Scientist: How does a binder hold a surface where greasy leucine, methionine, valine and isoleucine side chains lie among charged and polar groups that are costly to take out of water? That is the problem posed by a patch of helices and loops on our target, a bacterial DUF5615 domain-containing protein.

The target sequence is: MQLLFDHNLSHCLMKTLADTYPSSNHLYLMKLDQVSDNIVWEIAKKQNYIIVTKDSDFNELLMIRGFPPKVIWIRSGNCSTKTIETLLRKNYEVIRSFAKDKSIGLLALC

The starting binder, a nanobody, is: EVQLVESGGGLVQAGGSLRLSCVASGILIENYAMAWYRQPPGNERDWVATIFEDLTDYADSVKGRFTVSRDNAKNTLYLQMNSLEPEDTATYYCWDSESAIWGQGTLVTVSS

Structure prediction before any mutation:
Amino acid sequence: MQLLFDHNLSHCLMKTLADTYPSSNHLYLMKLDQVSDNIVWEIAKKQNYIIVTKDSDFNELLMIRGFPPKVIWIRSGNCSTKTIETLLRKNYEVIRSFAKDKSIGLLALC
Amino acid sequence: EVQLVESGGGLVQAGGSLRLSCVASGILIENYAMAWYRQPPGNERDWVATIFEDLTDYADSVKGRFTVSRDNAKNTLYLQMNSLEPEDTATYYCWDSESAIWGQGTLVTVSS
Repeated sequence: MQLLFDHNLSHCLMKTLADTYPSSNHLYLMKLDQVSDNIVWEIAKKQNYIIVTKDSDFNELLMIRGFPPKVIWIRSGNCSTKTIETLLRKNYEVIRSFAKDKSIGLLALC
Repeated sequence: EVQLVESGGGLVQAGGSLRLSCVASGILIENYAMAWYRQPPGNERDWVATIFEDLTDYADSVKGRFTVSRDNAKNTLYLQMNSLEPEDTATYYCWDSESAIWGQGTLVTVSS
């Protein structure tokens, strides 16, 4: 499974999570941080990414279009990058099960 | 090894048109998001346009004047630039989102 981090999450997560999520990417590193959410959605769909975001905008696309791609929504408010790193490490098995589940497209983490 | 080679830059008068090409090797551009960026003299690189499949998006400063397209058979990305203005003067770069690489750039100079 591979995660696609939205630009509202630090791209430093790529380095700190490389041992746990080695195939993941970040919109800033791909130079996709200025394009519309529609293009990001279609890239994530075609390239088999799970979108990780703090915003509700991708949740709205999920409701309208369905998955794929799946969305991980981080609901922890104004939290540090270290807190987000810990949350993603702690929930690795939950995220792995979510990625394989054919009936669920949204995972909220807090 | 992925390589991107831009061409088609040159000197053009304001109001003129120019078409840039970016020939890719080592990757099939049809599968990935491709972008144009530009670097005005003494400034940072600015986003110009992105294409993925049939979807396109543009910086506000170029909407209606520039068109990004591709020819998958030639593995080539294009930027059609119309109604050129002196502020469009820059080195134009091709970007491949998969390999995260730049081309070497092609210089466009728009004279008033």

Colleague: All the structures and binding outcomes here are computed, and none is measured. Numbering runs sequentially along each chain and follows no antibody scheme. Each round mutates the best design so far, the parent sequence.

Scientist: Is T50W with F52K a favourable change for binding?

Colleague: No, it is predicted to be very unfavourable. In the parent, framework Thr50 rests on target Val35, and Phe52 in CDR2 lies across target Glu42, Ile43 and Lys46. The variant has no reliable placement. Crowding at 50 or the lost aromatic face at 52 could be responsible. We keep the starting sequence.

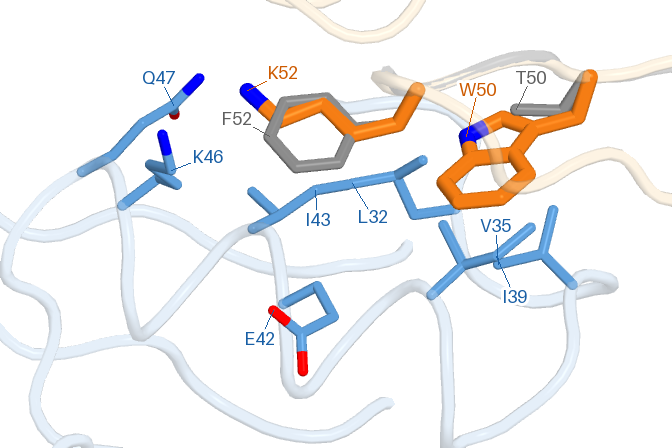
T50W and F52K laid onto the parent's pose near target Val35, Glu42, Ile43 and Lys46, with old side chains gray, new ones orange and target residues blue. In every panel, a dashed line is a polar contact in that particular model; the text follows the consensus of the predictions, so the two can differ.

Scientist: How would you classify the effect of F52M with E98L on affinity?

Colleague: Detrimental, as modelled, so neither stays. Binder Met52 reaches the same target residues as phenylalanine, while Leu98 in CDR3 loses glutamate's faint contact with target Gln47. A flexible chain may cover the helix less well than a flat ring, though the mutations aren't separated.

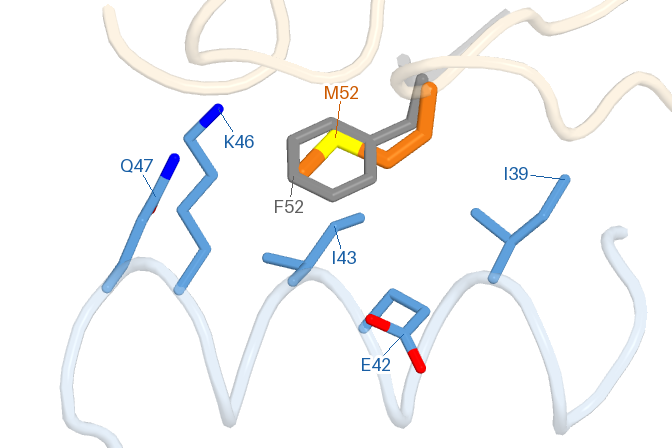
F52M beside target Glu42, Ile43 and Lys46.

Scientist: What verdict would you give D57E with S99N?

Colleague: Favourable; predicted binding goes up, and both enter the parent sequence. In CDR2, Glu57 keeps aspartate's hydrogen bond to the target's Ser36 backbone, adds one to its side chain, and lies against Val35, Ser36 and Ile39. Position 99 in CDR3 makes no lasting contact either way. Elsewhere, binder Tyr37 gains a hydrogen bond to the target's Lys31 backbone, and binder Glu53 loses its packing against target Lys46. The longer acid may contribute, but the gain belongs to the pair.

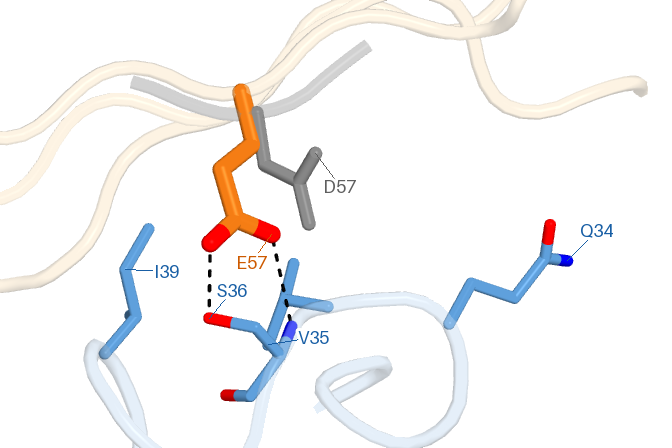
D57E beside target Val35, Ser36 and Ile39.

Scientist: Would L55F with S97N make binding worse or better?

Colleague: Much worse, by prediction, and both are dropped. Phe55 in CDR2 meets target Ile39 and Glu42, as leucine does. In CDR3, Ser97 touches target Met30 and Leu32, whereas Asn97 keeps only Met30. The larger side chains may fit poorly, but that small contact change hardly explains so large a fall.

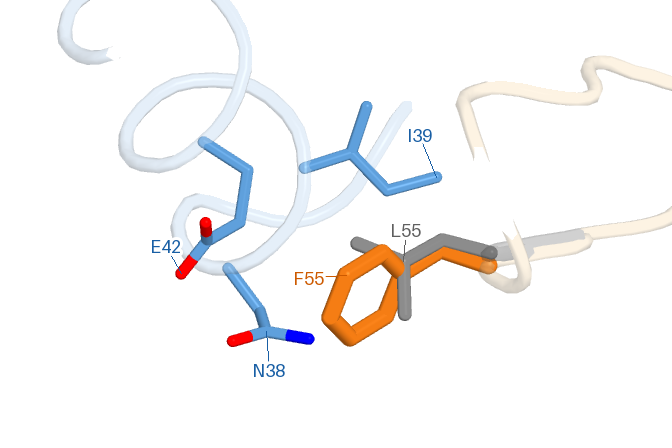
L55F beside target Asn38, Ile39 and Glu42.

Scientist: Does E57S with S97A help or hurt?

Colleague: It hurts predicted binding, so the parent stands. Binder Ala97 retains serine's contacts with target Met30 and Leu32. Binder Ser57, however, only grazes target Val35, Ser36 and Ile39, and glutamate's hydrogen bonds are gone. I suspect serine is too short to reach its partner.

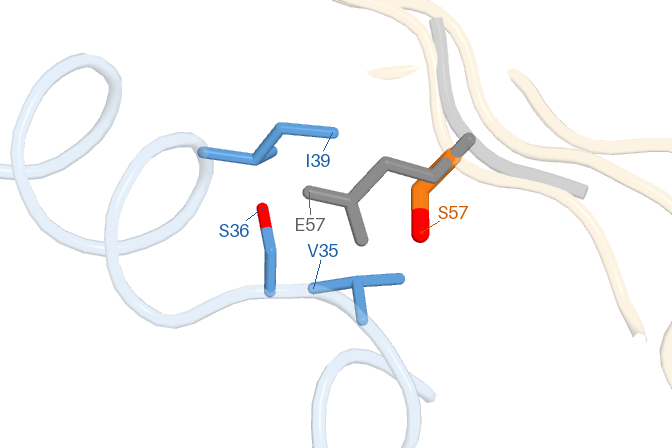
E57S beside target Val35, Ser36 and Ile39.

Scientist: I need a binder at least as good as the parent sequence. Does Y32T with A100K clear that bar?

Colleague: Yes, it is predicted to surpass it, and both carry forward. Ala100 in CDR3 only brushes target Leu29, whereas Lys100 settles against it and hydrogen-bonds to target Asn25. Binder Ser97 also gains a hydrogen bond to the target's Met30 backbone. Position 32 in CDR1 skims target Gln47 before and after. Lysine's long carbon chain plausibly suits the leucine, although Y32T may contribute too.

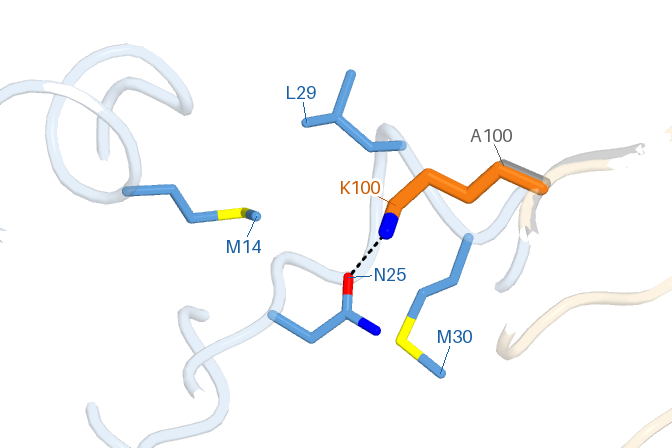
A100K beside target Asn25, Leu29 and Met30.

Scientist: Is A33G with L55G a favourable change?

Colleague: No, the prediction is strongly unfavourable, and we discard it. The parent's Ala33 in CDR1 touches target Ile43, and its Leu55 covers target Ile39 and Glu42. With glycines, the bound arrangement is uncertain. They remove nonpolar surface and may loosen the loops as well.

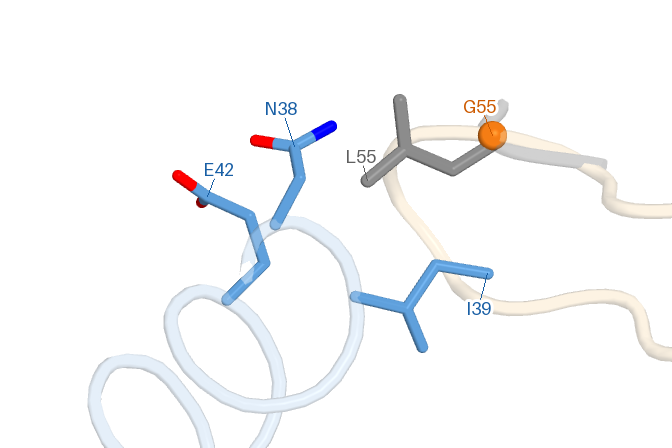
L55G laid onto the parent's pose near target Asn38, Ile39 and Glu42.

Scientist: Is N31Q with K100M enhancing, neutral or detrimental?

Colleague: Neutral for computed affinity, so the parent stays. Position 31 in CDR1 bonds to target Gln47 through its own backbone, which glutamine preserves. Binder Met100 gives up the bond to target Asn25 but touches Met30 as well as Leu29, perhaps trading a polar contact for a greasy one.

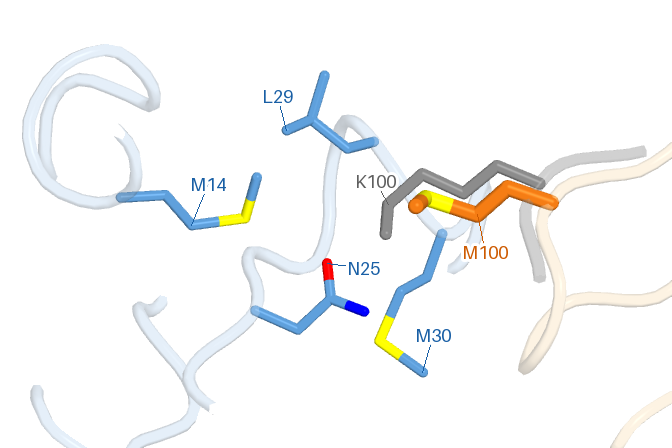
K100M beside target Asn25, Leu29 and Met30.

Scientist: What is your verdict on F52Y with E57Y?

Colleague: Unfavourable; expected binding drops sharply, and neither is kept. The parent's Phe52 covers the target helix around Ile43, and its Glu57 bonds to target Ser36. The variant yields no trustworthy complex, so I can only suggest an awkwardly buried hydroxyl at 52, or a bulky ring where the acid belongs at 57.

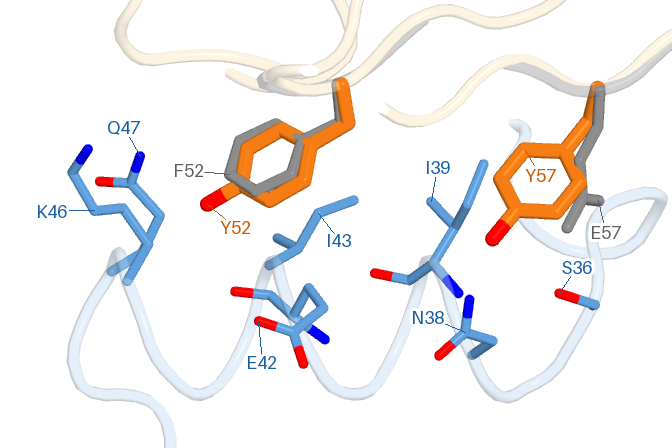
F52Y and E57Y laid onto the parent's pose near target Ser36, Ile39, Glu42, Ile43 and Lys46.

Scientist: Would T50V with L55T make a worse binder or a better one?

Colleague: Worse, as modelled, so the parent remains. Binder Val50 touches target Val35 just as threonine does. Binder Thr55 keeps target Ile39 but loses leucine's contact with Glu42. A shorter, more polar residue may cover that helix less well, though valine could share the cost.

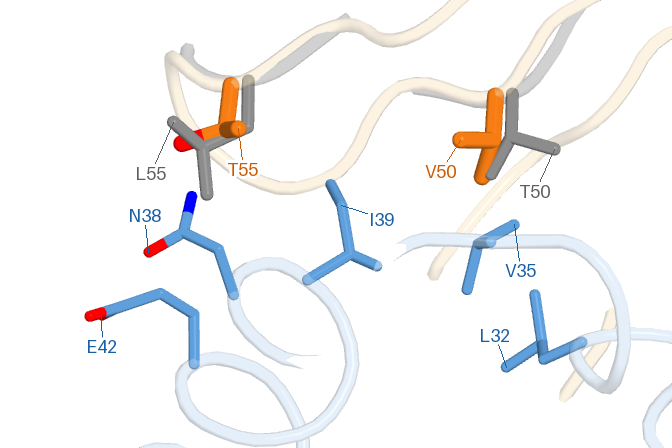
T50V and L55T beside target Val35, Ile39 and Glu42.

Scientist: Does S97A alone help or hurt?

Colleague: Neither, by prediction, and serine stays. Binder Ala97 still sits against target Met30 and Leu32 without the hydrogen bond to the Met30 backbone. Small size seems to matter more than the hydroxyl. This also points to E57S as the likelier cause of the earlier paired loss, although that round has a different parent.

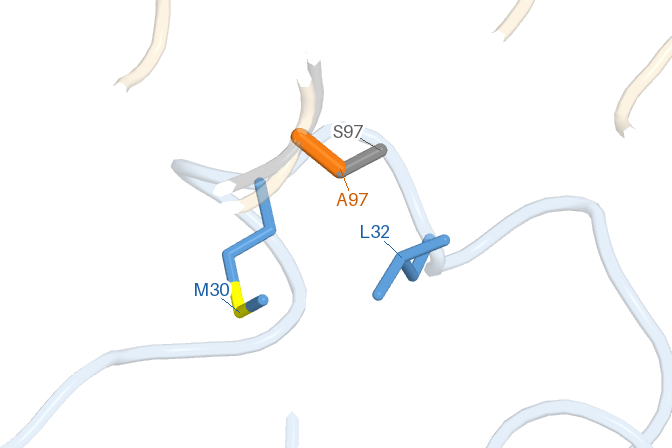
S97A beside target Met30 and Leu32.

Scientist: Does W95F with S97T at least match the parent sequence?

Colleague: No, its predicted binding falls short, so it is set aside. In CDR3, Phe95 still touches target Met30 and Lys31, and Thr97 still touches target Met30 and Leu32, but both positions lose their hydrogen bonds to the Met30 backbone. Since alanine manages without that bond at 97, I suspect the missing tryptophan ring NH, threonine's added bulk, or both.

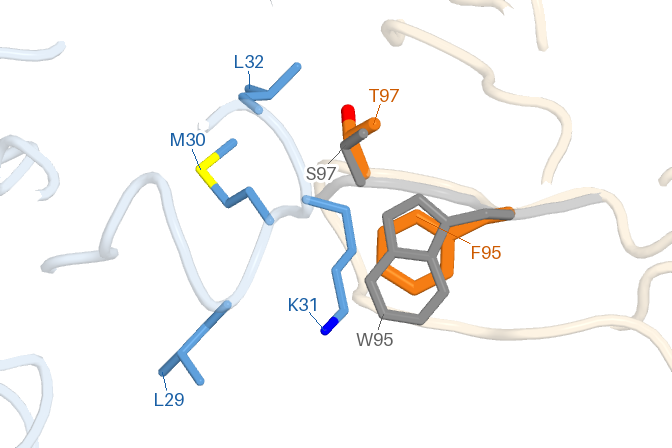
W95F and S97T beside target Met30, Lys31 and Leu32.

Scientist: Could you say whether N31M is favourable?

Colleague: It is predicted to be neither favourable nor harmful, and isn't adopted. Binder Met31 keeps the backbone hydrogen bond to target Gln47 and adds contact with target Lys46. An extra contact need not bring a gain.

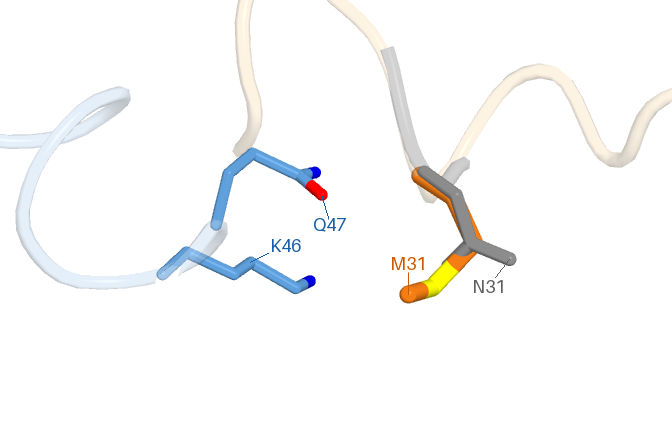
N31M beside target Lys46 and Gln47.

Scientist: How would you classify E53D?

Colleague: Neutral for modelled affinity, so glutamate stays. Either acid at this CDR2 position forms a salt bridge with target Lys46. Aspartate also nestles against that lysine and avoids glutamate's closeness to the like charge of target Glu42, with no evident benefit. Either length seems to serve.

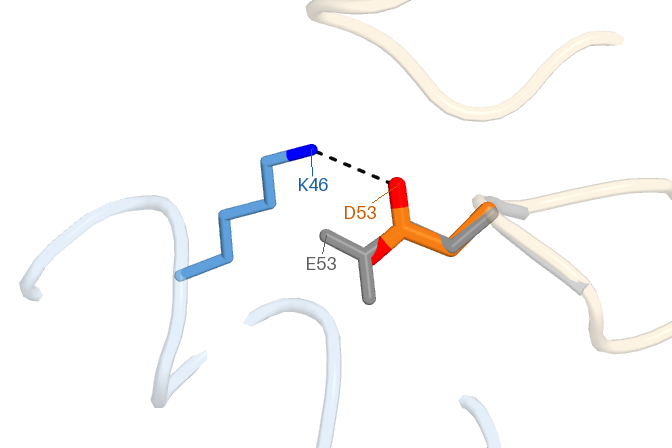
E53D beside target Lys46.

Scientist: What verdict does T50Y get?

Colleague: Unfavourable; computed binding falls steeply, and threonine is retained. Binder Thr50 touches only target Val35, while Tyr50 also reaches target Lys31 and Leu32 and bonds to the Lys31 backbone. However, the binder's framework Trp47 loses contact with Val35. The large ring probably disturbs the neighbouring fit, which would also accord with the round containing T50W.

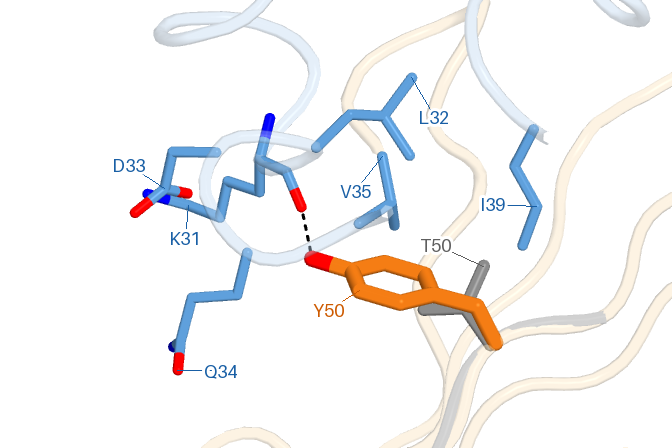
T50Y beside target Lys31, Leu32 and Val35.

Scientist: Would E57D with K100M bind worse or better?

Colleague: Neither, in the prediction, so the parent is unchanged. Binder Asp57 keeps only the bond to the target's Ser36 backbone, and binder Met100 again exchanges target Asn25 for Met30. Binder Leu55 gains contact with target Asn38, while binder Tyr37 and Glu98 lose hydrogen bonds to target Lys31 and Tyr49, respectively. Glutamate's extra contacts at 57 look dispensable here, which cautions against crediting D57E alone for the earlier gain.

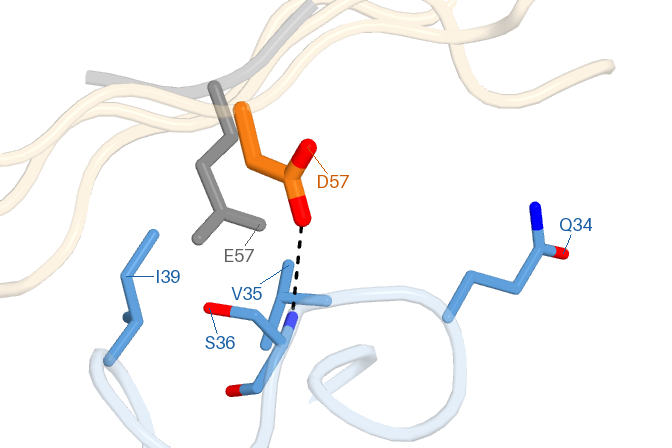
E57D beside target Val35, Ser36 and Ile39.

Scientist: Does N31D with S97K help or hurt?

Colleague: It hurts predicted binding badly, and both are dropped. The parent's Asn31 bonds to target Gln47, and its Ser97 tucks against target Met30 and Leu32. The variant cannot be placed with confidence. A long, charged lysine may not fit against those nonpolar residues, though the new charge at 31 isn't cleared of blame.

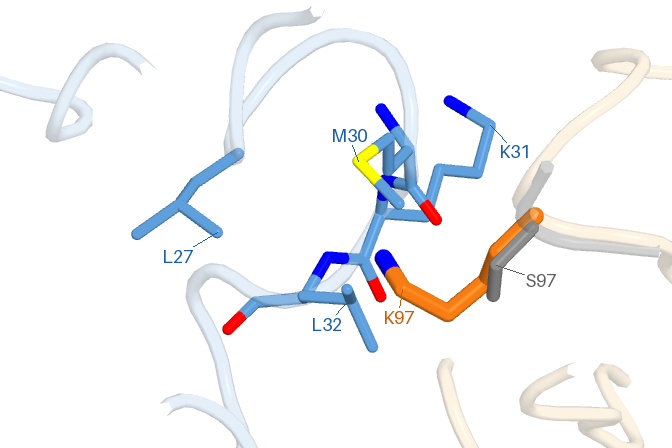
S97K laid onto the parent's pose near target Met30, Lys31 and Leu32.

Scientist: Does W95E with S97Y clear the bar set by the parent sequence?

Colleague: No, it is predicted to fall far short, so the parent holds. Binder Trp95 and Ser97 both press against target Met30 and bond to its backbone, whereas the variant has no dependable binding geometry. Replacing a broad ring with a charge, while adding bulk nearby, plausibly spoils that fit.

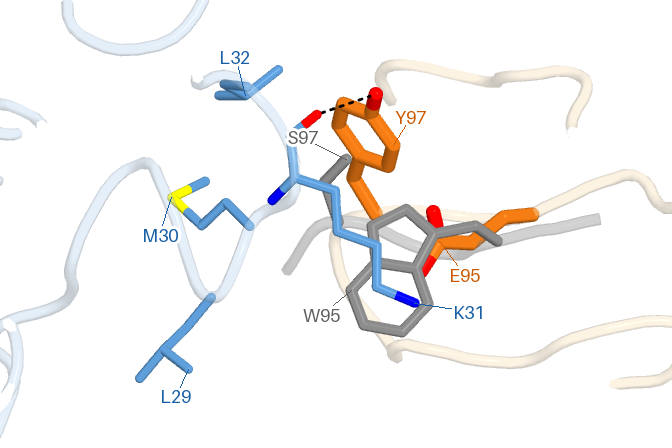
W95E and S97Y beside target Met30, Lys31 and Leu32.

Scientist: Is E98F a favourable change?

Colleague: Yes, it is favourable for predicted binding, and we keep it. Binder Glu98 hydrogen-bonds to target Tyr49, whereas Phe98 lies against target Met30, Ile43 and Gln47. The backbone bond from binder Asn31 to target Gln47 also disappears. This mutation stands alone, so it earns the credit, probably because covering methionine and isoleucine with a ring outweighs the lost hydrogen bonds.

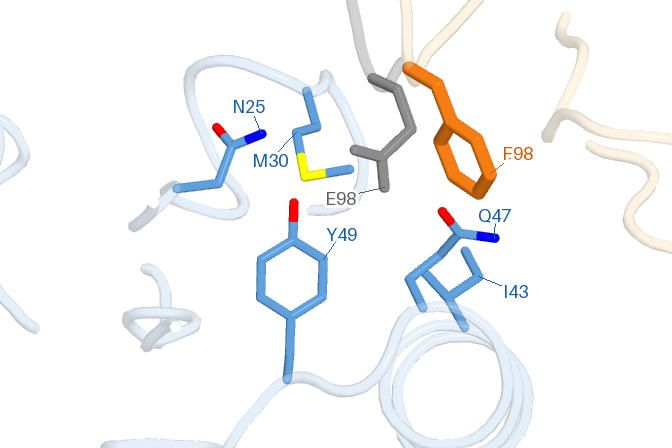
E98F beside target Met30, Ile43, Gln47 and Tyr49.

Scientist: Which design comes out best overall?

Colleague: The one carrying Y32T, D57E, E98F, S99N and A100K. It is predicted to bind far better than the start, with a confidently modelled interface.

Its sequence is: EVQLVESGGGLVQAGGSLRLSCVASGILIENTAMAWYRQPPGNERDWVATIFEDLTEYADSVKGRFTVSRDNAKNTLYLQMNSLEPEDTATYYCWDSFNKIWGQGTLVTVSS

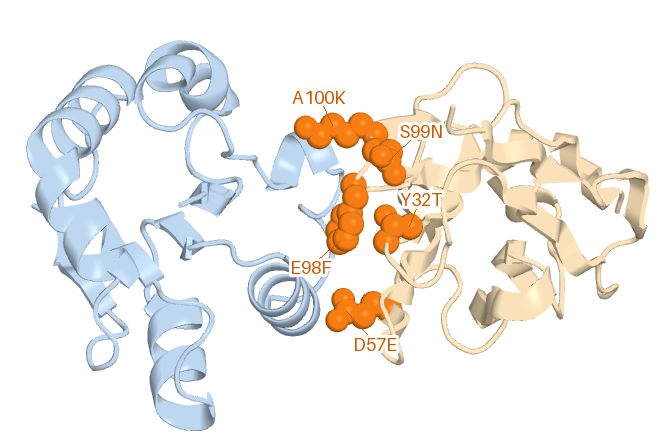
The whole final complex, with the target pale blue, the binder pale orange and side chains that differ from the start as orange spheres.

Scientist: So what does this target want from a binder?

Colleague: The predictions favour well-fitted nonpolar cover, edged with polar partners. On the binder, that means Phe98 over target Met30 and Ile43, the clearest single gain. Paired mutations also support Phe52 and Leu55 along the target helix from Ile39 to Lys46, and Trp95 against target Met30, bonding to its backbone. Binder Tyr37, Trp47 and Trp102 supply framework contacts with the target's Lys31 to Val35 loop, though no round varies them.

Around these, the favoured designs have either acid at 53 for target Lys46, either acid at 57 for the target's Ser36 backbone, and a long lysine or methionine at 100 against target Leu29. Binder position 31 tolerates glutamine or methionine.

The predictions also favour keeping binder position 50 compact, as threonine, and 97 small, as serine or alanine. They argue against a large ring at 50 and, with the uncertainty of paired mutations, against bulk at 97, charge at 52 or 95, tyrosines at 52 and 57, and glycines at 33 and 55. On this modelled surface, a side chain that fits does more than one that merely adds contacts.